# Exploring a minibinder interface through substitutions

The starting design is a 67-residue minibinder whose three helices sit against the strands and an adjoining loop of its target, a secretion system C-terminal sorting domain-containing protein from Flavobacteriaceae.

Target sequence: MIFSGTLGTNTQSESQFAVYPNPASKGYVNITSKVAGAKNVSIFDVLGKQVVKTTLIGDRLDISKLNSGVYIVKIEQGKTSTTKKLVVK

Starting design: GEEEEEEEAIAAADDIVDLLRLVLRRRRRVLNRALKDPKASEAYIKELRKNIKAISKMLREELAKRQ

Predicted structure:
Amino acid sequence: MIFSGTLGTNTQSESQFAVYPNPASKGYVNITSKVAGAKNVSIFDVLGKQVVKTTLIGDRLDISKLNSGVYIVKIEQGKTSTTKKLVVK
Amino acid sequence: GEEEEEEEAIAAADDIVDLLRLVLRRRRRVLNRALKDPKASEAYIKELRKNIKAISKMLREELAKRQ
């Protein structure tokens, strides 16, 4: 499974994270990384309010309490940070 | 209304920078309203400022990737 994020990075910065499925329709997403270990995940709604902040040890994040809509997902691990659009159905 | 138009623009945004700019503009407007509202608590205003700072940082980081 492959999905496109913003990939216009230089040769020193490559996409480290994947978020799927997107759109998410089953109350969860998988957030994977090329690097093993915990990831810091924050999700913001379309008003900019933070609605999730967690340290994710595995890949599966429960989002069953999020209403359908558009969200911003920030993923941090080590020195790498990536921000992505998430659509919840 | 203005909020419905913003919701449509946010839903249609394919580019994360465009999305972040729209969200940031909306959040700044909410803060401006709260600063003029005598019923708005200091804790609420502090939370709004914190969230704006976080969104702004994400936008700057994403813009930096495009240079």

Helix 1 meets target V46, V70 and K85. Helix 2 runs from target T83 across I72 to the loop around L47, and helix 3 covers target F44, K74 and T83. All structures and outcomes here are model predictions, with no binding measured. Each step makes substitutions in the best binder so far, called the working design, and is compared with it.

## Step 1: A11G, R26T, E61K

Binder A11 makes a backbone hydrogen bond to target K85, R26 rests on target L47, and E61 grazes target K74 and S81. What happens when all three change?

Result: Predicted affinity falls, and the starting design stays. G11 keeps the backbone bond, but T26 only brushes target V46, and K61 hardly reaches target E76 and S81. Lost packing against L47 may contribute.

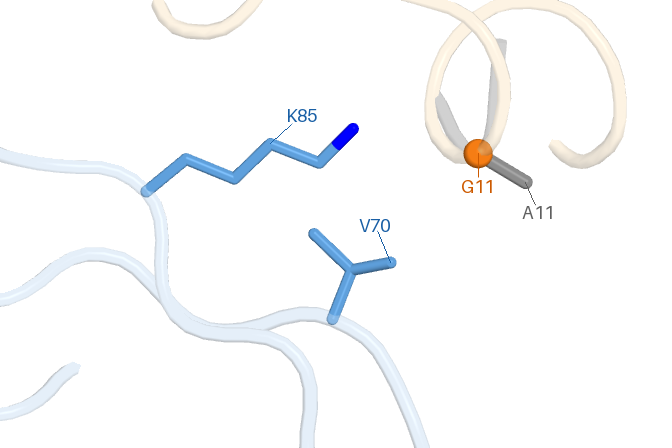
A11G near target V70 and K85, with the old side chain gray, the new one orange and target residues blue. Here and below, any dashes link polar atoms that lie close in one sampled model; the text follows the consensus of the predictions, so the two can differ.

## Step 2: L20I, I55L

Binder L20 lies against target I72 and T83, while I55 skims target F44 and I72. Does exchanging these isomers matter?

Result: The modelled interface improves greatly, and both substitutions enter the working design. L55 settles onto target F44 and G48, I20 makes lighter contact, and binder R26 gains a hydrogen bond to the backbone of target V46. Leucine branches farther from the backbone, which may suit the surface around F44, though neither substitution is tested alone.

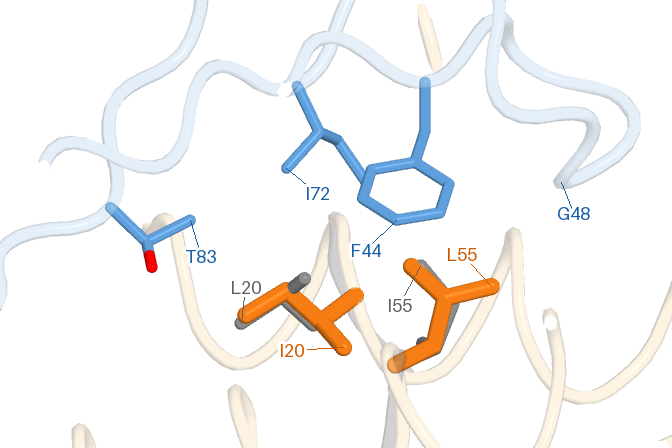
I55L and L20I with target F44, G48, I72 and T83.

## Step 3: E7T, D37S, N51D

Binder N51 sits against target G48, whereas E7 and D37 have no lasting target contact. How does this trio of substitutions fare?

Result: Computed binding is about the same, so none is kept. D51 shifts onto target K49, a plausible partner for an acid, but forms no salt bridge.

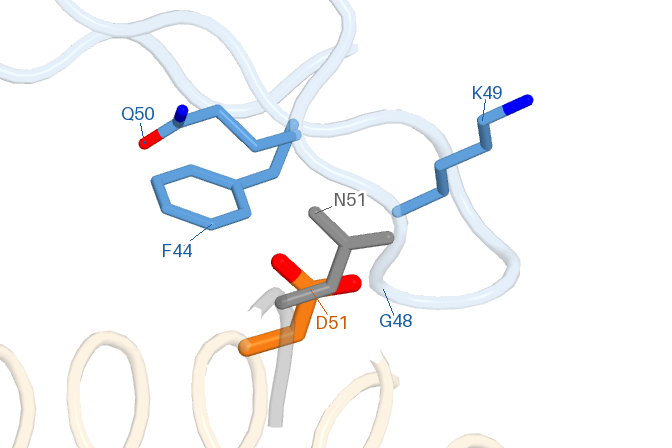
N51D beside target F44, G48, K49 and Q50.

## Step 4: A13E, L55M, E61K

Binder A13 has a backbone bond to target K85, and L55 covers target F44 and G48. E61 forms a salt bridge with target K74 and a hydrogen bond to S81, close to E76. What does replacing them do?

Result: Predicted affinity falls sharply, and the set is dropped. E13 and M55 retain their partners and K61 pairs with target E76, but the K74 bridge goes, as does binder L19's packing on target V70. The contacts do not single out a cause.

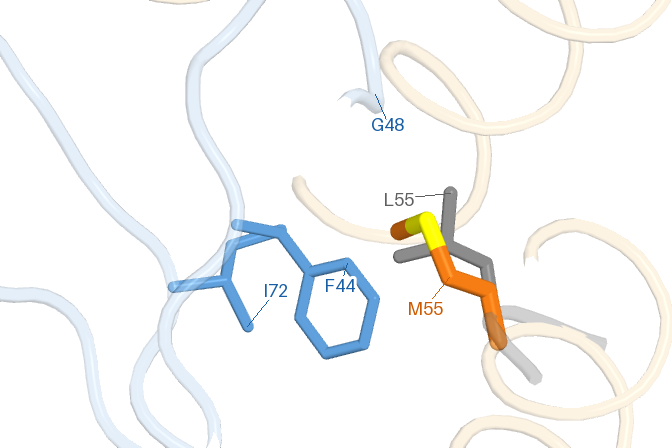
L55M with target F44, G48 and I72.

## Step 5: E8A, R49K

Neither E8 nor R49 of the binder holds a steady contact with the target. Do alanine and lysine make a difference?

Result: The variant performs much the same in silico and is not adopted. Neither new residue engages the target, which probably explains the tie.

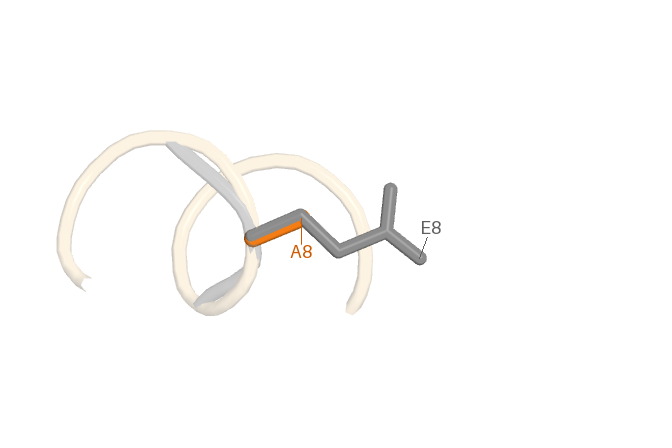
E8A, with no target residue near enough to draw.

## Step 6: I10P, L19V, M58N

Binder I10 touches target V46 and V70, L19 touches target V70, I72 and K85, and M58 spans target F44, K74 and T83. How do proline, valine and asparagine compare?

Result: The modelled interface deteriorates, leaving the working design unchanged. P10 keeps only target V46, V19 only I72, and N58 only K74, to which it hydrogen bonds. Reduced nonpolar coverage is a likely cause, and proline may also disturb helix 1.

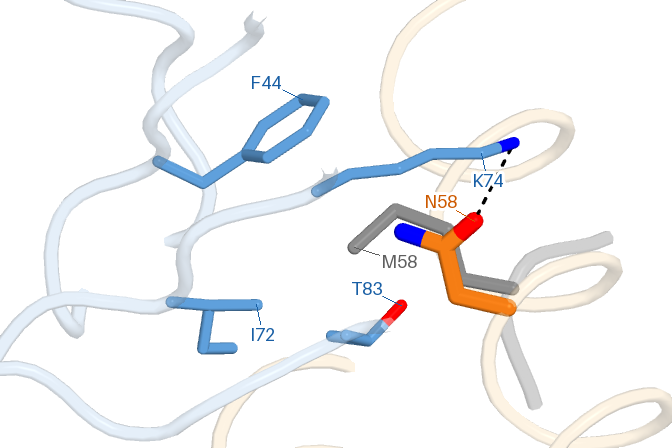
M58N with target F44, I72, K74 and T83.

## Step 7: K50S, N51D, L63E

Of these binder residues, only N51 consistently meets the target, at G48. What comes of making helix 3 more negative?

Result: Predicted affinity holds roughly level, and nothing is carried forward. D51 contacts target G48 and K49, and binder K57 gains a salt bridge with target E76. Exposed charge pairs often add little because water competes for them, which may apply here.

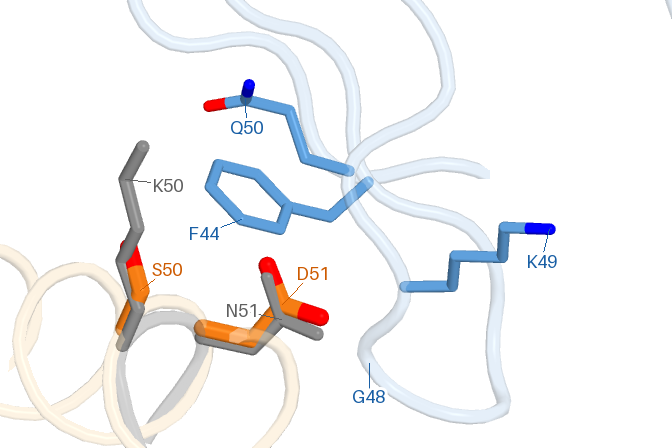
N51D and K50S near target F44, G48, K49 and Q50.

## Step 8: A11L, A13G, N51D

Binder A11 and A13 both make backbone bonds to target K85, and N51 leans on target G48. What is the effect of changing them together?

Result: Computed binding goes up, and all three join the working design. Both backbone bonds persist, L11 takes over target V46 and V70 from binder I10, and D51 makes only glancing contacts. Since N51D appears in two earlier ties, the gain probably involves position 11, position 13 or the combination.

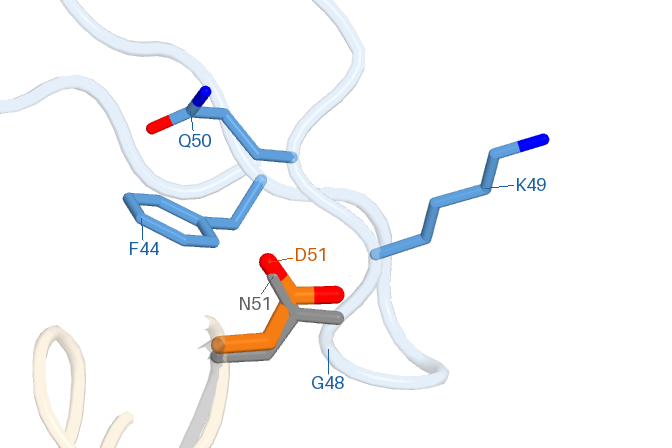
N51D alongside target F44, G48, K49 and Q50.

## Step 9: L11D, E61K

Binder L11 covers target V46 and V70 and bonds to K85, while E61 pairs with target K74. What if the first becomes acidic and the second basic?

Result: The variant underperforms heavily in silico and is discarded. D11 loses the packing, binder positions 11 and 13 lose their backbone bonds to K85, and K61 makes no salt bridge. Loosening two separate parts of the interface may explain the size of the drop.

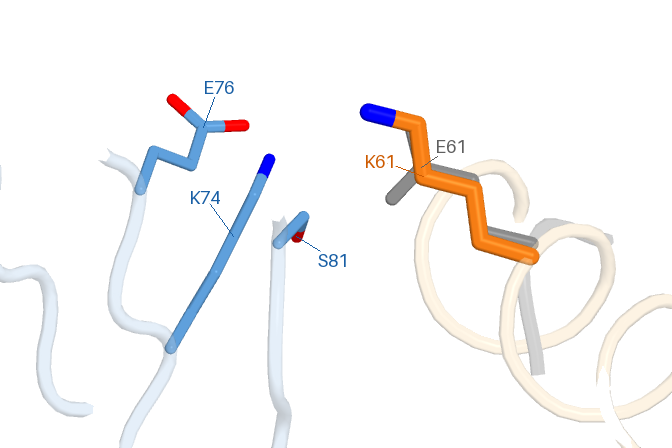
E61K with target K74, E76 and S81.

## Step 10: D51E, E61D

Binder D51 lightly touches target F44 and G48 through Q50, and E61 bridges to target K74. Does the length of these acids matter?

Result: The modelled interface is about as good as before, so the working design stands. E51 reaches target K49 and the backbone of Q50, while D61 gives up the bridge. Either the changes offset each other or that bridge contributes little.

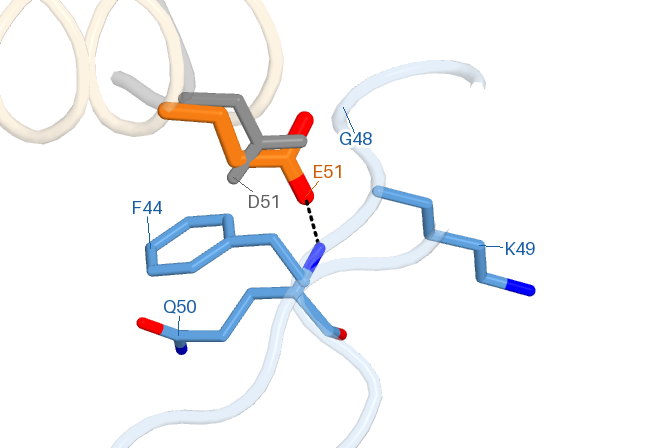
D51E near target F44, G48, K49 and Q50.

## Step 11: R26W, R66S

Binder R26 hydrogen bonds to the backbone of target V46 and lies along L47, while R66 has no regular partner on the target. How do tryptophan and serine do?

Result: Predicted affinity falls, and both arginines stay. Despite its bulk, W26 merely grazes V46 and L47. Arginine's flexible reach toward the loop backbone is the likelier loss.

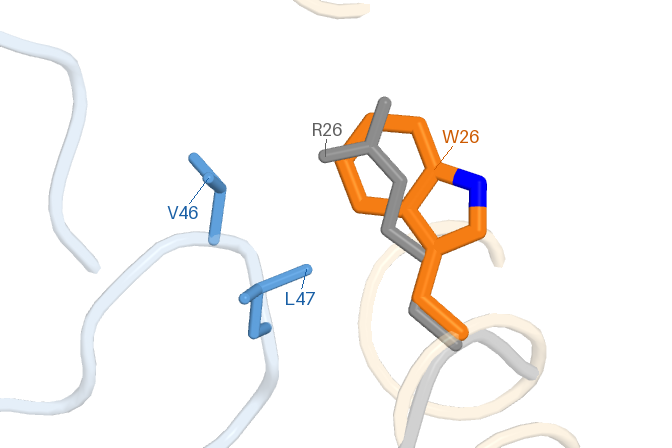
R26W beside target V46 and L47.

## Step 12: D51Y, L55V

Binder D51 skirts target F44 and the neighbouring loop, and L55 presses on target F44 and G48. What follows when one grows and the other shrinks?

Result: Computed binding goes down, so neither is kept. Y51 gains packing on target F44 and Q50 and a hydrogen bond to Q50, but V55 scarcely reaches leucine's partners. Valine seems too short, and tyrosine apparently cannot compensate.

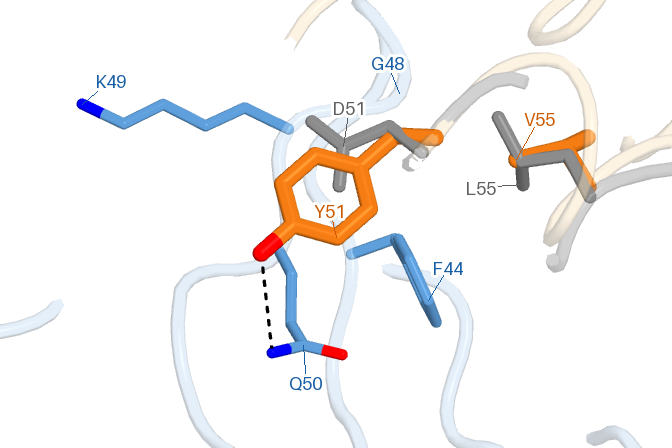
D51Y and L55V with target F44, G48, K49 and Q50.

## Step 13: A12Y, I20Y, L55Y

Binder A12 has a backbone bond to target K85, I20 meets target T83, and L55 meets target F44 and G48. What do three tyrosines bring?

Result: This variant underperforms by a wide margin in silico and is set aside. The model cannot place it reliably on the target, so its contacts are unknown. Crowding by the large rings is one possible cause.

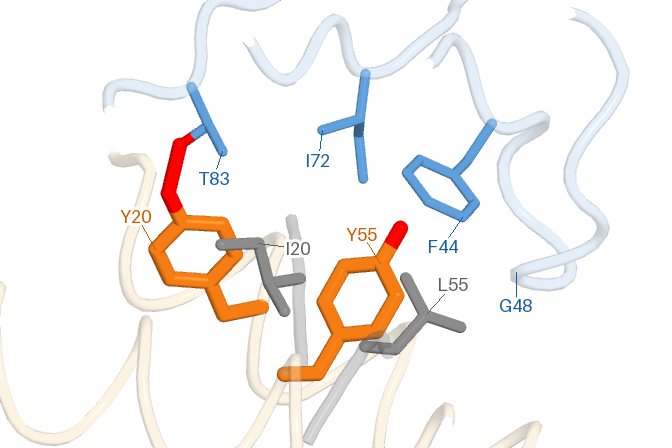
L55Y and I20Y with target F44, G48, I72 and T83.

## Step 14: G13Y, V23I, M58L

Binder G13 bonds through its backbone to target K85, V23 rests on target V46 and I72, and M58 stretches over target F44, I72, K74 and T83. How does the interface respond to these replacements?

Result: The modelled interface deteriorates markedly, and the working design is retained. Y13 and I23 keep their partners, but L58 loses F44 and I72. Methionine's long, unbranched chain may reach where leucine cannot, though losing glycine's flexibility could also matter.

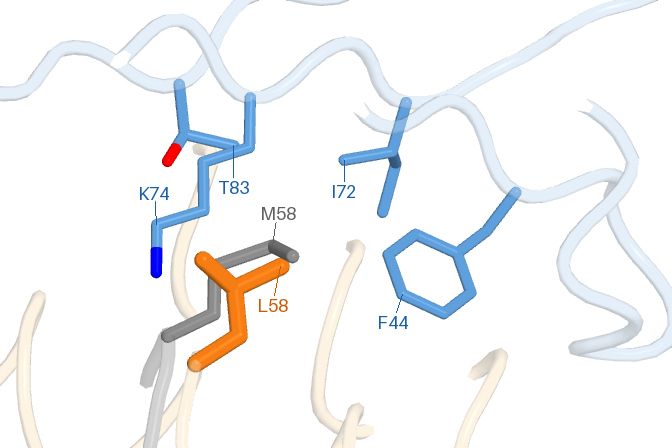
M58L among target F44, I72, K74 and T83.

## Step 15: L55F, E62D

Binder L55 sits on target F44 and G48, and E62 lies against target T83, bonding to its backbone and side chain. What about a ring at 55 and a shorter acid at 62?

Result: Computed binding goes down steeply, and the pair is rejected. F55 adds target I72, but binder A54 loses target F44, and D62 keeps only the side-chain bond to T83. The ring may shift helix 3, or aspartate may lack the reach.

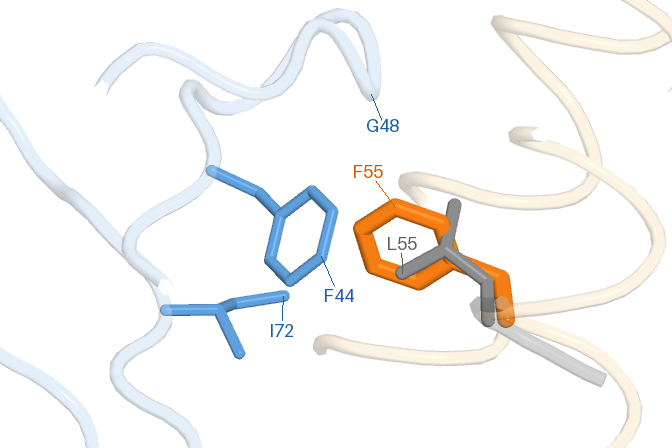
L55F with target F44, G48 and I72.

## Step 16: L11H, R28Q, K36A

Binder L11 engages target V46, V70 and K85, while R28 and K36 make no persistent target contact. Where does substituting them lead?

Result: Predicted affinity falls, and none is adopted. H11 has no stable hold on the target, although binder A9 now meets target V46. Losing both packing and the backbone bond at position 11 is the likely cost.

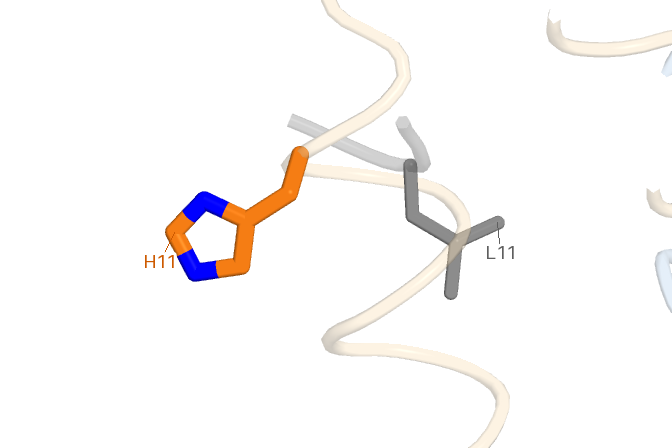
L11H, with the old binder overlaid on the new placement and no target residue close enough to draw.

## Step 17: R27Y, E47D

Binder R27 lies along target L47, G48 and K49, hydrogen bonding to the backbones of the first two, and E47 brushes target K49. How do tyrosine and aspartate compare?

Result: The variant strongly underperforms in silico and is dropped. Y27 keeps the packing but not the hydrogen bonds, and D47 loses touch with the target. This suggests that the loop favors arginine's hydrogen bond donors over bulk alone.

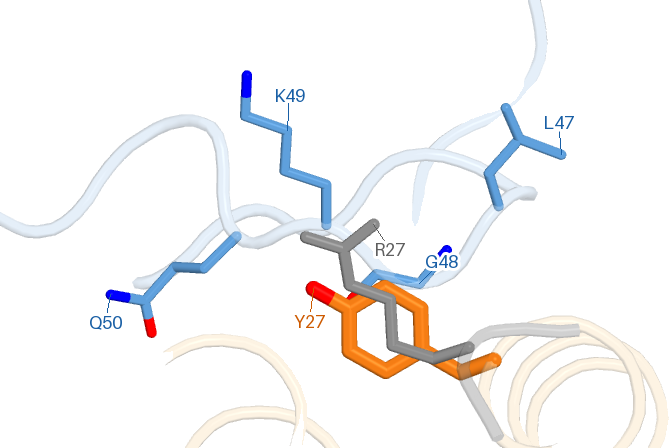
R27Y with target L47, G48, K49 and Q50.

## Step 18: L11E, P38G

Binder L11 contacts target V46 and V70 and bonds to K85, while P38 sits in a loop without steady target contact. What happens with glutamate and glycine?

Result: Computed binding hardly moves, and the working design stays. E11 loses the packing but, unlike D11 and H11, keeps the backbone bond. That bond may therefore matter more than a nonpolar side chain here.

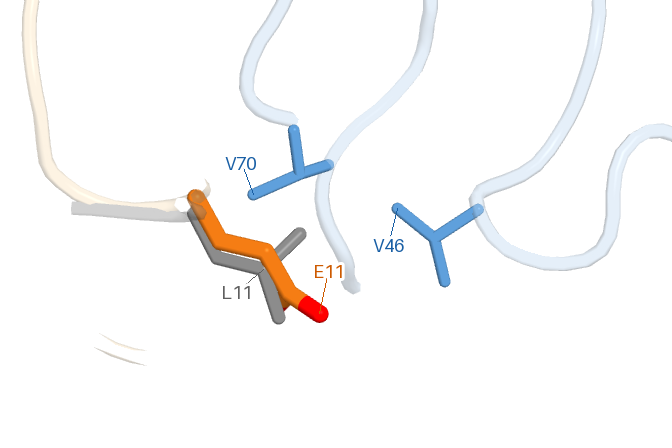
L11E near target V46 and V70.

## What this target wants from a binder

The best design carries L20I and I55L from step 2 and A11L, A13G and N51D from step 8. It far outperforms the start in silico, and its interface is predicted with confidence.

Final design: GEEEEEEEAILAGDDIVDLIRLVLRRRRRVLNRALKDPKASEAYIKELRKDIKALSKMLREELAKRQ

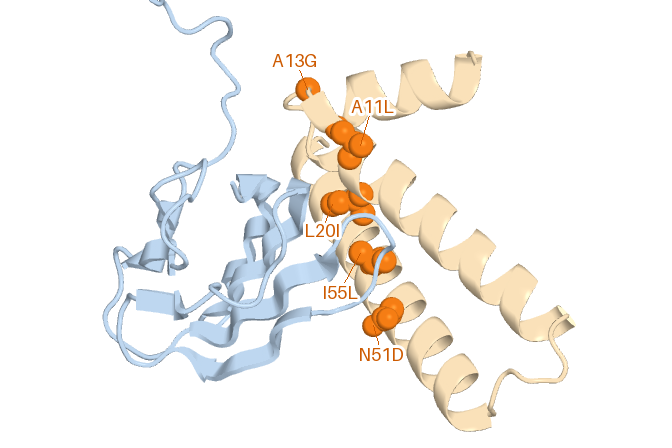
The final complex, with the target pale blue, the binder pale orange and side chains that differ from the start as orange spheres.

Because every step combines substitutions, preferences at single positions are inferences. The predictions favor closely fitting nonpolar side chains over target F44, V46, V70 and I72, supplied by binder L19, V23, L55 and M58, with I16 and I20 against target T83. Leucine looks best at 55, where variants carrying methionine, valine, phenylalanine or tyrosine all lose ground. At 58, methionine is favored over leucine or asparagine.

Around this patch, the predictions favor hydrogen bonds involving backbone: binder R26 and R27 to the target loop from V46 to G48, binder E62 to target T83, and binder positions 11 to 13 to target K85. Binder position 51 accepts asparagine or either acid, and position 11 accepts leucine or glutamate.

The predictions argue against aromatic replacements for the two arginines and against shortening the central nonpolar side chains. They also disfavor lysine at binder position 61, although aspartate is tolerated there, and residues at 11 that give up the backbone bond to target K85.